# Binding a polar, partly hydrophobic site on a recombinase

How does a binder grip a surface where hydrophobic side chains lie among acidic and polar groups? Covering the former is generally favorable, but each polar group buried along the way gives up water and needs a new partner. This is the problem posed by a putative shufflon-specific DNA recombinase from the Acinetobacter calcoaceticus/baumannii complex, and the binder facing it is a 124-residue nanobody. None of these designs has been made or tested, so structures and outcomes alike are computed.

Target sequence: MQKPVKRGDAWRITVRYLGKRYTATRDTASECEQWAAKKLLELQSEQANPEPEKIHISFYALFEQYYQEEGRKMKSARLITQMLKCLKKNWGKLADESIHDLSPALVKQWRDKRLKQVKGATVIREMAMYSSVFDFARKELFLTKENPFKEISKPTAPPPRNQRIYQNHIDAVLAGLDYEWGKVPI

Starting nanobody: QVQLQESGGGLVQAGGSLRLSCAASGRTRIIALMGWFRQAPGKEREFVAAIAGFINRTYDADSVKGRFAISRDNAKNTVYLQMNSLKPEDTAVYYCAASNYLSSKYPEFSDGYWGQGTQVTVSS

Co-folded model of the target and the binder:
Amino acid sequence: MQKPVKRGDAWRITVRYLGKRYTATRDTASECEQWAAKKLLELQSEQANPEPEKIHISFYALFEQYYQEEGRKMKSARLITQMLKCLKKNWGKLADESIHDLSPALVKQWRDKRLKQVKGATVIREMAMYSSVFDFARKELFLTKENPFKEISKPTAPPPRNQRIYQNHIDAVLAGLDYEWGKVPI
Amino acid sequence: QVQLQESGGGLVQAGGSLRLSCAASGRTRIIALMGWFRQAPGKEREFVAAIAGFINRTYDADSVKGRFAISRDNAKNTVYLQMNSLKPEDTAVYYCAASNYLSSKYPEFSDGYWGQGTQVTVSS
């Protein structure tokens, strides 16, 4: 029976079940204990009635299907094909792995890396496109109930030094977006 | 957890046609991909054709392109292989396979489910 442990201004608890560790951090010890009790019940229930195996599709194959069924009809069709061409470069091995392996933590890692390569507005646009792809998987293909791109904060755009000047810079960047998009992921 | 039963094999003269069927039972809702492989005596098992379970996507080996067509009936959890213009080289045991995984480029069945096979013999 694990007790909550204070970590800075928060509390942490660990549940051990069948040789695996599960951890949570909460604002109070009581919240940790509530989480642990619920987690243990979930693990015991899953052991008695294992969750069914999931249908898997790779991130790339899902994105291809999204293009074929929805994206090629959109004004942004060219941008979608460019994102597809760069998917392996931007996501590495994850492009070829199951969408169920793409956790919010991995999306956060991608976002933080991408912000070092391109502007925040570009990352916001890419996150919106990937979110649409996962909503397609959820709503049209019924392959998942989750969308990891909706669980991660969007980057904050830098405050404008002058709103008139800033808007002109945004318009210029958007006009050249295709060039920058194809250049950066390569 | 998925059982596959092939049917429709037999003896046919060169130039003839056969239709193979593969019925899936058990946990069929997890099937992302179904397909056919074949193995001639003394040869390695080779891919023939595959079809996705939830999208309109098919795959064909070059050796059967234009002669074989794969199709699916979701209500029956059954996949069909229509084999036309059969040649003696098509003589083999034909295996149905299913997988819970659809990859980007190639149909992959490495951790999949397999049927017992059905014999197809094409005589001269």

Numbering runs sequentially along each chain and follows no antibody scheme. Each mutant is built on, and compared with, the best design so far, called the reference.

## The CDR3 contacts and their CDR2 flank

In the starting model, the nanobody's CDR3 loop pairs its backbone with target H56 and S58. CDR2 covers hydrophobic side chains and reaches the helix bearing target E64 and Q65, while CDR1 meets target E53.

The mutant F54H/Y101T/S104G is predicted to be unfavorable for binding. In the reference, binder F54 rests on target I55, I57 and L143. Binder Y101 lies against target H56 and S98, and binder S104 hydrogen-bonds to target S58 and D96. The mutant makes the first ring more polar, removes the second and deletes the serine side chain. It has no reliable modelled pose, and the three effects cannot be separated.

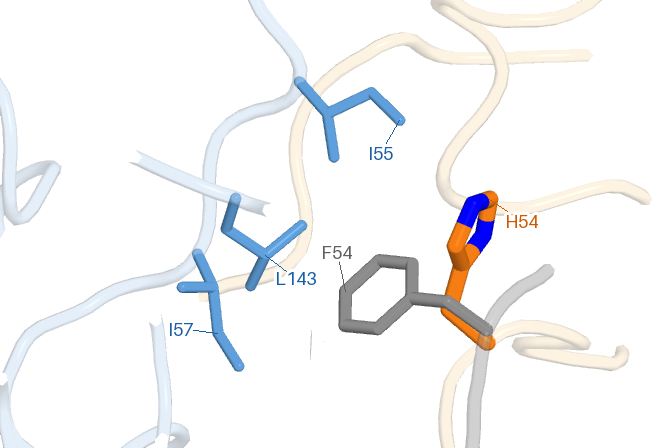
F54H beside target I55, I57 and L143, with the mutant laid onto the earlier pose, the old side chain in gray, the new in orange and target residues in blue. The close-ups each come from a single predicted structure, whose polar contacts are dashed; the description keeps to bonds found in a majority of the models.

Scoring of R57E/Y101Q places its predicted binding far below the reference. Binder R57, in CDR2, forms a salt bridge with target E64 and a hydrogen bond to target Q65, so a glutamate here would plausibly be repelled. Glutamine at 101 also gives up the aromatic face. Either could matter, but the mutant's placement is too uncertain to tell.

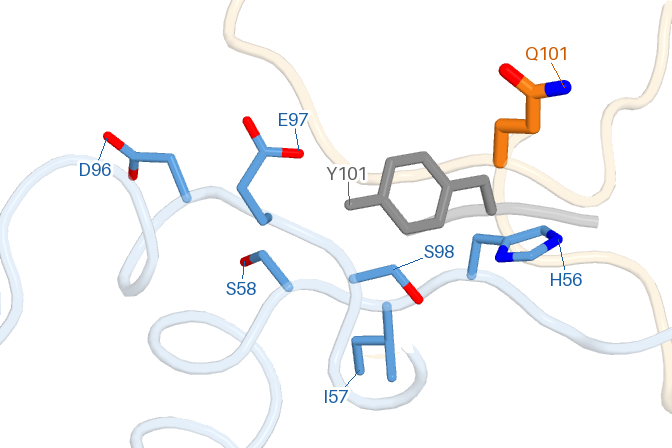
Y101Q among target H56, I57, S58, D96, E97 and S98.

Benchmarked against the reference, S103G ranks far higher for predicted binding. This CDR3 position only grazes target S58 and A61, as either serine or glycine, so contacts do not explain the gain. Glycine allows backbone angles that other residues find costly, and it may ease the loop between its two bonded neighbors. S103G is carried forward.

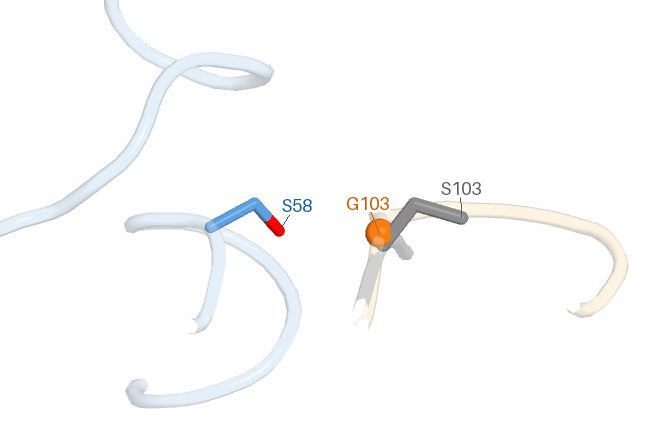
S103G next to target S58.

## The CDR1 edge and the loops beside it

With I30R/I55G, the modelled complex seems much more loosely bound. In the reference, binder I30 in CDR1 leans on target E53, and binder I55 in CDR2 touches target Q65 and L141. The mutant trades these hydrophobic side chains for a charge and a gap. No dependable pose emerges, and the result judges only the pair, in this background.

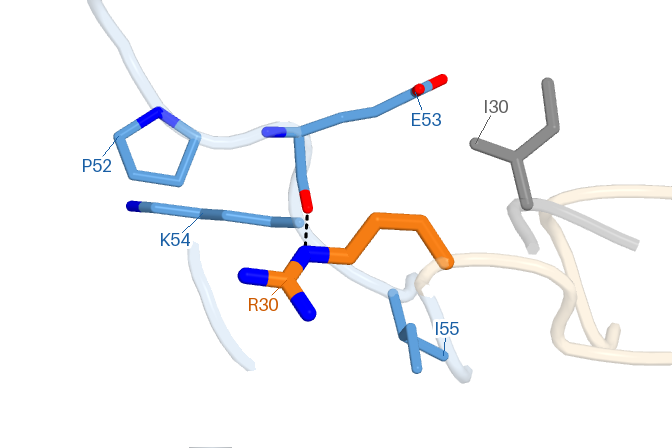
I30R near target P52, E53, K54 and I55.

The model's output for I30R/Y101F/S110P is improved binding to the target. Binder R30 still lies against target E53, now bringing a positive charge near that acid. Binder F101 loses the tyrosine's hydrogen bond to the backbone of target D96, but keeps its packing with target H56, S58 and S98 and adds E97. Position 110 in CDR3 makes no lasting contact before or after, while binder S104 gains a hydrogen bond to the backbone of target A95. The credit cannot be divided, and all three substitutions enter the reference.

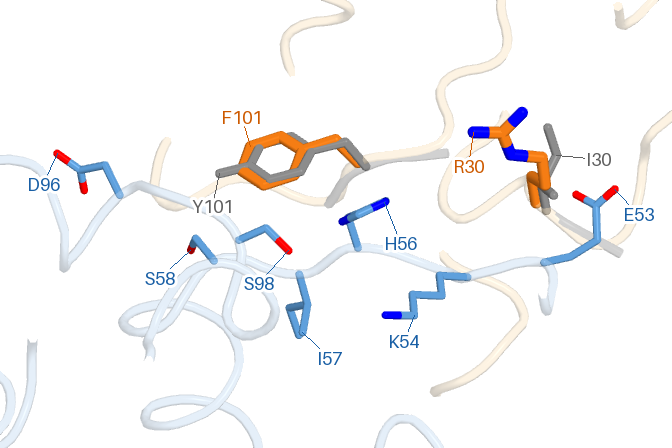
Y101F and I30R with target E53, H56, S58, D96 and S98.

For R30I/R57T/F101Y, the binding prediction is strongly unfavorable. Two of these substitutions are reversions: binder I30 still touches target E53, and Y101 regains its bond to target D96 while losing contact with target E97. Binder T57 exchanges the salt bridge with target E64 for a hydrogen bond to target Q65.

Elsewhere, binder R27 loses a salt bridge with target E53, binder I55 leaves target L141, and binder S104 lets go of target A95. A new hydrogen bond from binder N100 to the backbone of target K54 apparently does not offset losses spread over all three loops.

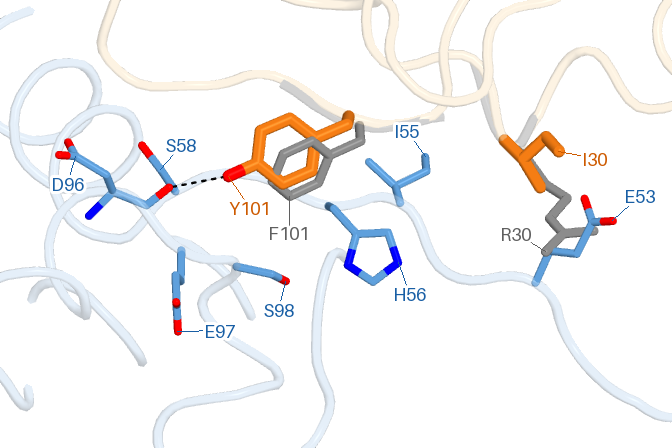
F101Y and R30I near target E53, H56, D96, E97 and S98, with the old binder laid onto the new pose.

## CDR3 at target S58, Y60 and D96

Scoring puts R30K/L102Q/S104F far below the reference in expected binding. Lysine preserves the charge at binder position 30. Glutamine puts a polar group where binder L102 meets target I57, and phenylalanine puts a bulky ring where binder S104 bonds to target S58 and D96. The CDR3 changes look the more disruptive, though without a trustworthy pose this remains an inference.

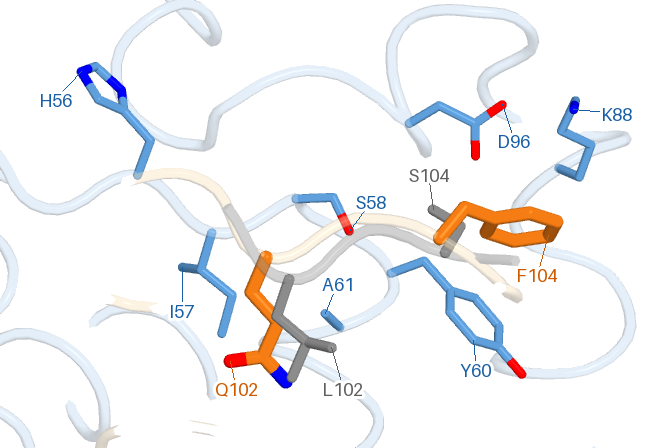
S104F and L102Q with target H56, I57, S58, Y60 and D96.

Compared with the reference, S104K ranks lower for predicted binding. The lysine still touches target Y60, but the serine's hydrogen bonds to target S58, D96 and the A95 backbone all disappear, while binder R57 gains one to target Q65. This single substitution shows that a nearby aspartate does not guarantee a salt bridge. Lysine is probably too long to serve the partners that serine reaches at close range.

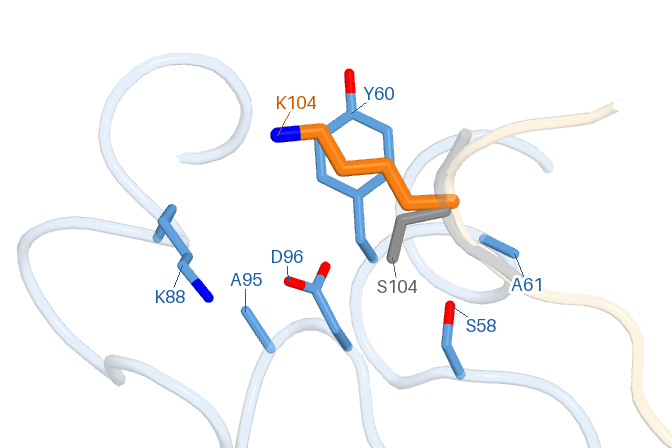
S104K among target S58, Y60, A95 and D96.

## CDR2 on the target helix, and the ring in CDR3

With I55G/G112P, the modelled complex seems more tightly bound. Binder G55 only brushes target Q65, E69 and L141, where isoleucine sat against Q65 and L141. Its neighbor, binder F54, takes up both packing contacts and adds a backbone hydrogen bond to target Q65, suggesting that CDR2 settles differently without the side chain. In CDR3, position 112 has no persistent contact in either form, and N100 loses its backbone bond with target H56.

Both substitutions are kept, though neither is isolated. Like I30R, I55G also belongs to the pair that fared badly earlier, so a poor combination need not condemn its members.

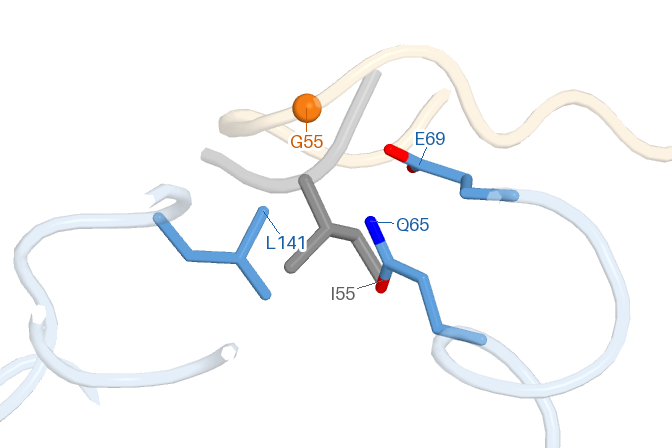
I55G beside target Q65, E69 and L141, with the old binder laid onto the new pose.

For G55N/F101V, the model returns severely impaired binding. Binder F101 spans target H56, I57, S58 and S98, a surface that valine is probably too small to cover. Asparagine also restores a side chain at binder position 55. The mutant cannot be placed with confidence, so either change may be responsible.

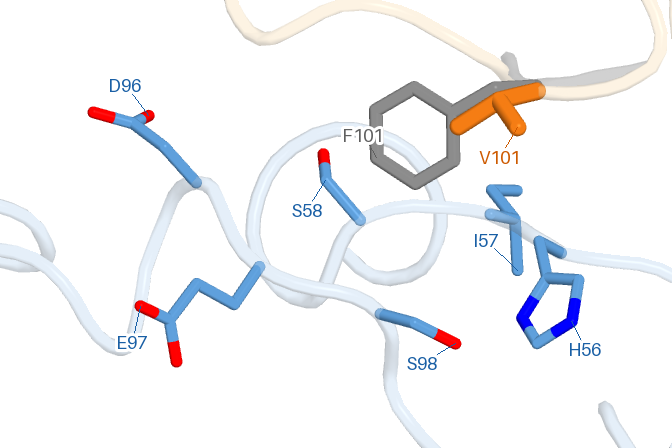
F101V near target H56, I57, S58 and S98, with the mutant laid onto the earlier pose.

G55V/F101R/G103S is predicted to be highly unfavorable for binding. It replaces two binder glycines that lie just at the target's surface and swaps the ring at 101 for a flexible, charged chain. No credible pose is available to inspect, but G103S undoes a substitution that gave a large gain on its own, making it a reasonable suspect.

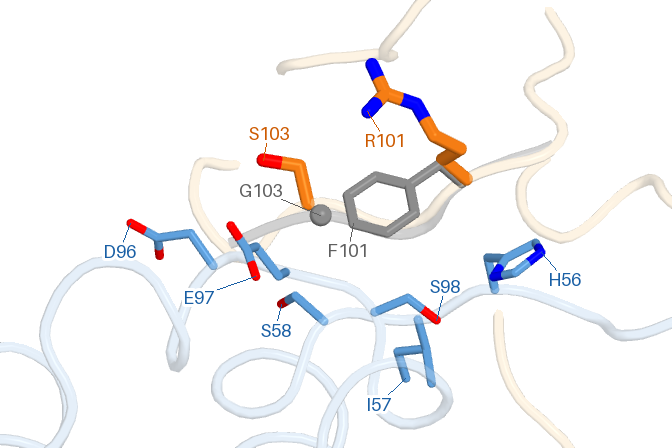
F101R and G103S near target H56, S58, D96 and S98, with the mutant laid onto the earlier pose.

Scoring of A52P/R57T/K105D places its computed binding above the reference. By now binder R57 has no salt bridge with target E64; it lies along target Q65 and Q68 and bonds through its backbone to target E69. Threonine keeps the Q65 contact and the backbone bond, and adds another hydrogen bond to E69. Binder position 52 in CDR2 skims target Q65 before and after, and D105 in CDR3 comes just within reach of target K88.

All three are carried forward. R57T appeared earlier in a much poorer mutant, but there it had different companions and a salt bridge to lose.

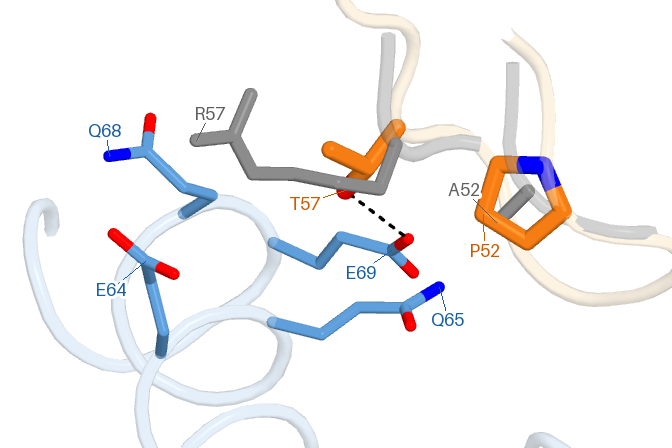
R57T and A52P facing target E64, Q65, Q68 and E69.

## Along the paired backbones of CDR3 and the target

Set against the reference, T57A/S104N ranks far lower for predicted binding. Binder A57 retains the backbone bond to target E69 but lacks the hydroxyl for the second one. Binder N104 still hydrogen-bonds to target S58 and D96 and touches Y60, and it now presses on D96 too. Farther off, binder R30 loses a salt bridge with target E53. The lost bonds or the extra bulk at 104 could each contribute.

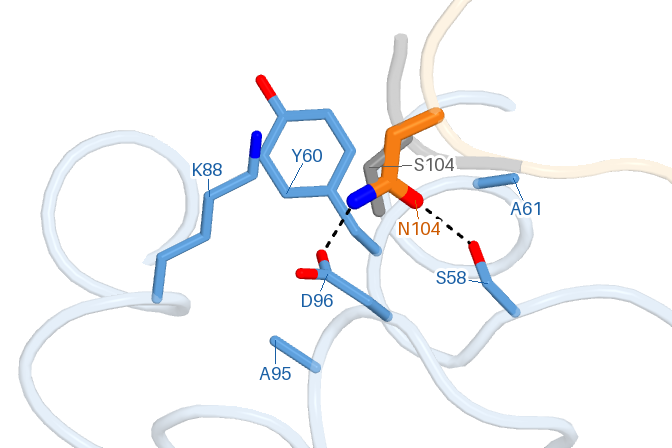
S104N among target S58, Y60, A95 and D96.

With L102I, the modelled complex seems about as tightly bound as before. Both isomers pair their backbone with target H56 and S58 and rest on target I57. The position appears to tolerate a change in branching when these contacts survive. The reference keeps leucine.

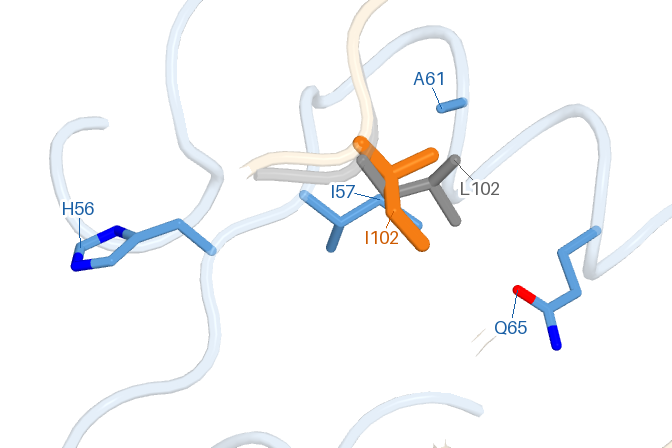
L102I beside target H56, I57, A61 and Q65.

The model's output for N100V/S104A is greatly impaired binding. Binder position 100 makes only glancing contact with target H56 in either form. Alanine at 104 stays against target Y60 but cannot make the hydroxyl's bonds to target S58 and D96. That loss is the likelier cause and agrees with S104K, although valine could also affect the loop's shape.

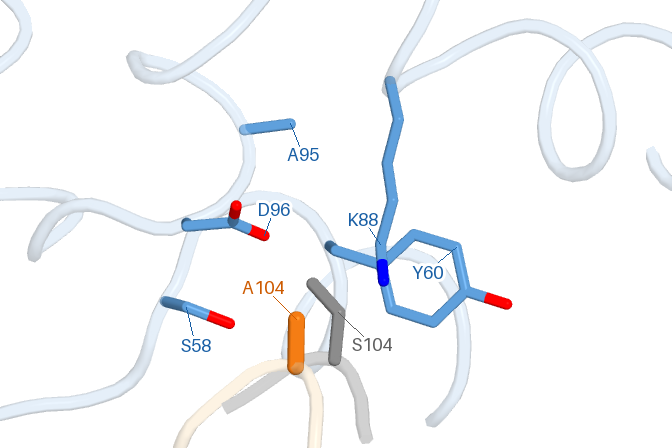
S104A with target S58, Y60, A95 and D96.

## The rim of the interface and the CDR3 core

I31V/P107S is predicted to be favorable for binding. Binder position 31 in CDR1 hardly meets target I55 with either side chain, and position 107 in CDR3 has no stable contact before or after. The contacts leave this gain unexplained, though a change in loop conformation is possible. Both substitutions join the reference.

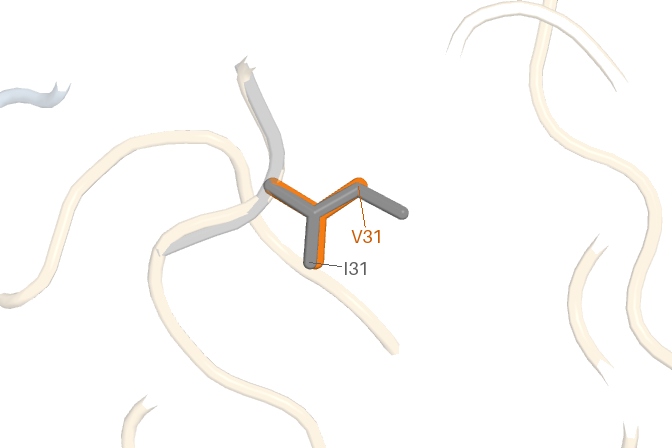
I31V, with no target residue close enough to be drawn.

Scoring leaves N100E/L102P/Y106L far below the reference in predicted binding. Binder N100 and Y106 only graze target H56 and E64, respectively, whereas L102 pairs its backbone with target H56 and S58. Proline has no amide hydrogen to donate and would be expected to disturb that pairing. This is chemical inference, since the mutant yields no reliable pose.

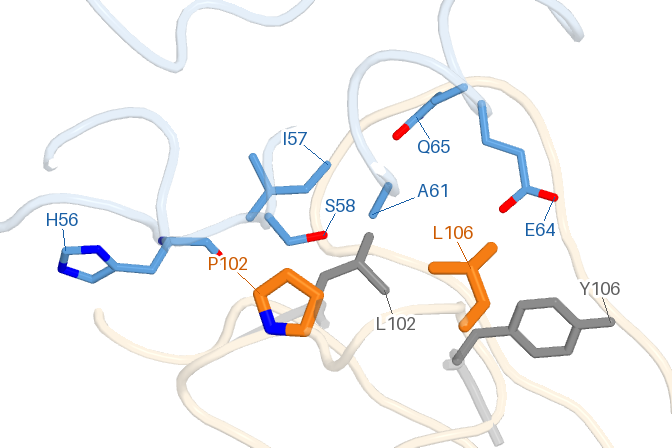
L102P and Y106L near target H56, I57, S58 and E64, with the mutant laid onto the earlier pose.

Benchmarked against the reference, V31I/F101R ranks lower for predicted binding. The reversion at binder position 31 leaves its faint contact with target I55 unchanged. Binder F101 covers target H56, I57, S58, E97 and S98, but arginine keeps only H56 and forms no salt bridge with the nearby acids. Binder L102 gains contact with target A61, which seems too little to make up for the ring.

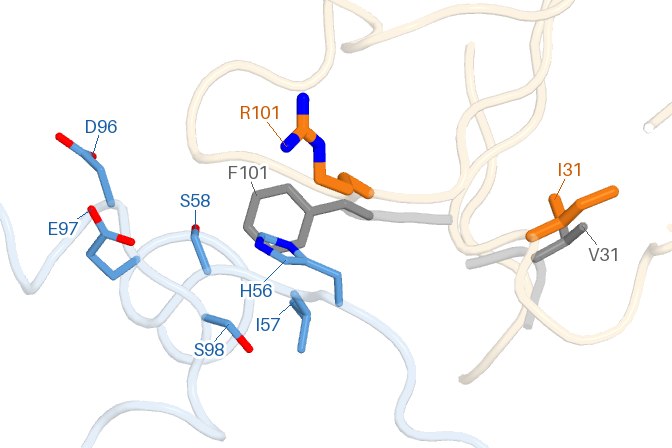
F101R and V31I, with target H56, I57, S58, D96, E97 and S98.

## The interface as a whole

The best design is the reference established by I31V/P107S, and its predicted binding is far better than that of the start. It carries I30R/I31V/A52P/I55G/R57T/Y101F/S103G/K105D/P107S/S110P/G112P, and its interface is modelled with confidence.

Final nanobody: QVQLQESGGGLVQAGGSLRLSCAASGRTRRVALMGWFRQAPGKEREFVAAIPGFGNTTYDADSVKGRFAISRDNAKNTVYLQMNSLKPEDTAVYYCAASNFLGSDYSEFPDPYWGQGTQVTVSS

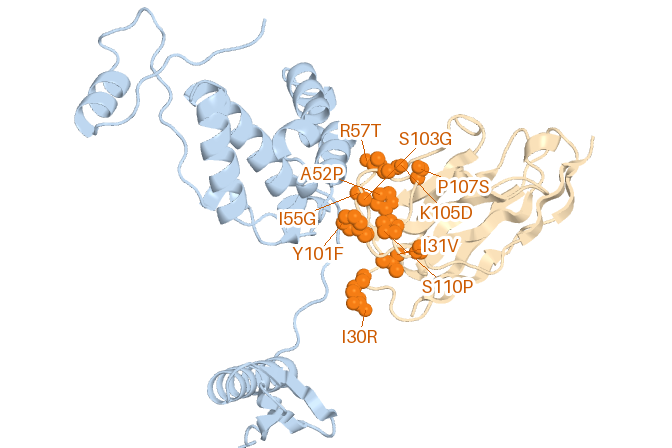
The final complex, with the target in pale blue, the binder in pale orange and side chains that differ from the start as orange spheres.

The predictions favor a CDR3 that pairs its backbone with target H56 and S58 through leucine or isoleucine at binder position 102. Around it, they favor an aromatic ring at 101, glycine at 103, and serine at 104 to bond with target S58 and D96. Of the gains, only that of glycine 103 is shown by a single substitution.

In CDR2, the favored arrangement spreads F54 over target I55, I57, Q65, L141 and L143, with glycine beside it, while binder N56 and T57 hydrogen-bond to target E69. In CDR1, R29 and R30 lie against target E53, and R30 forms a salt bridge with it.

The predictions disfavor designs that remove the ring at binder position 101, put proline or glutamine at 102, or replace the serine at 104, though most of that evidence comes from combined substitutions. Nearby acids are not reason enough to add positive charge at 101 or 104, where the models prefer a broad ring and a small hydroxyl, respectively.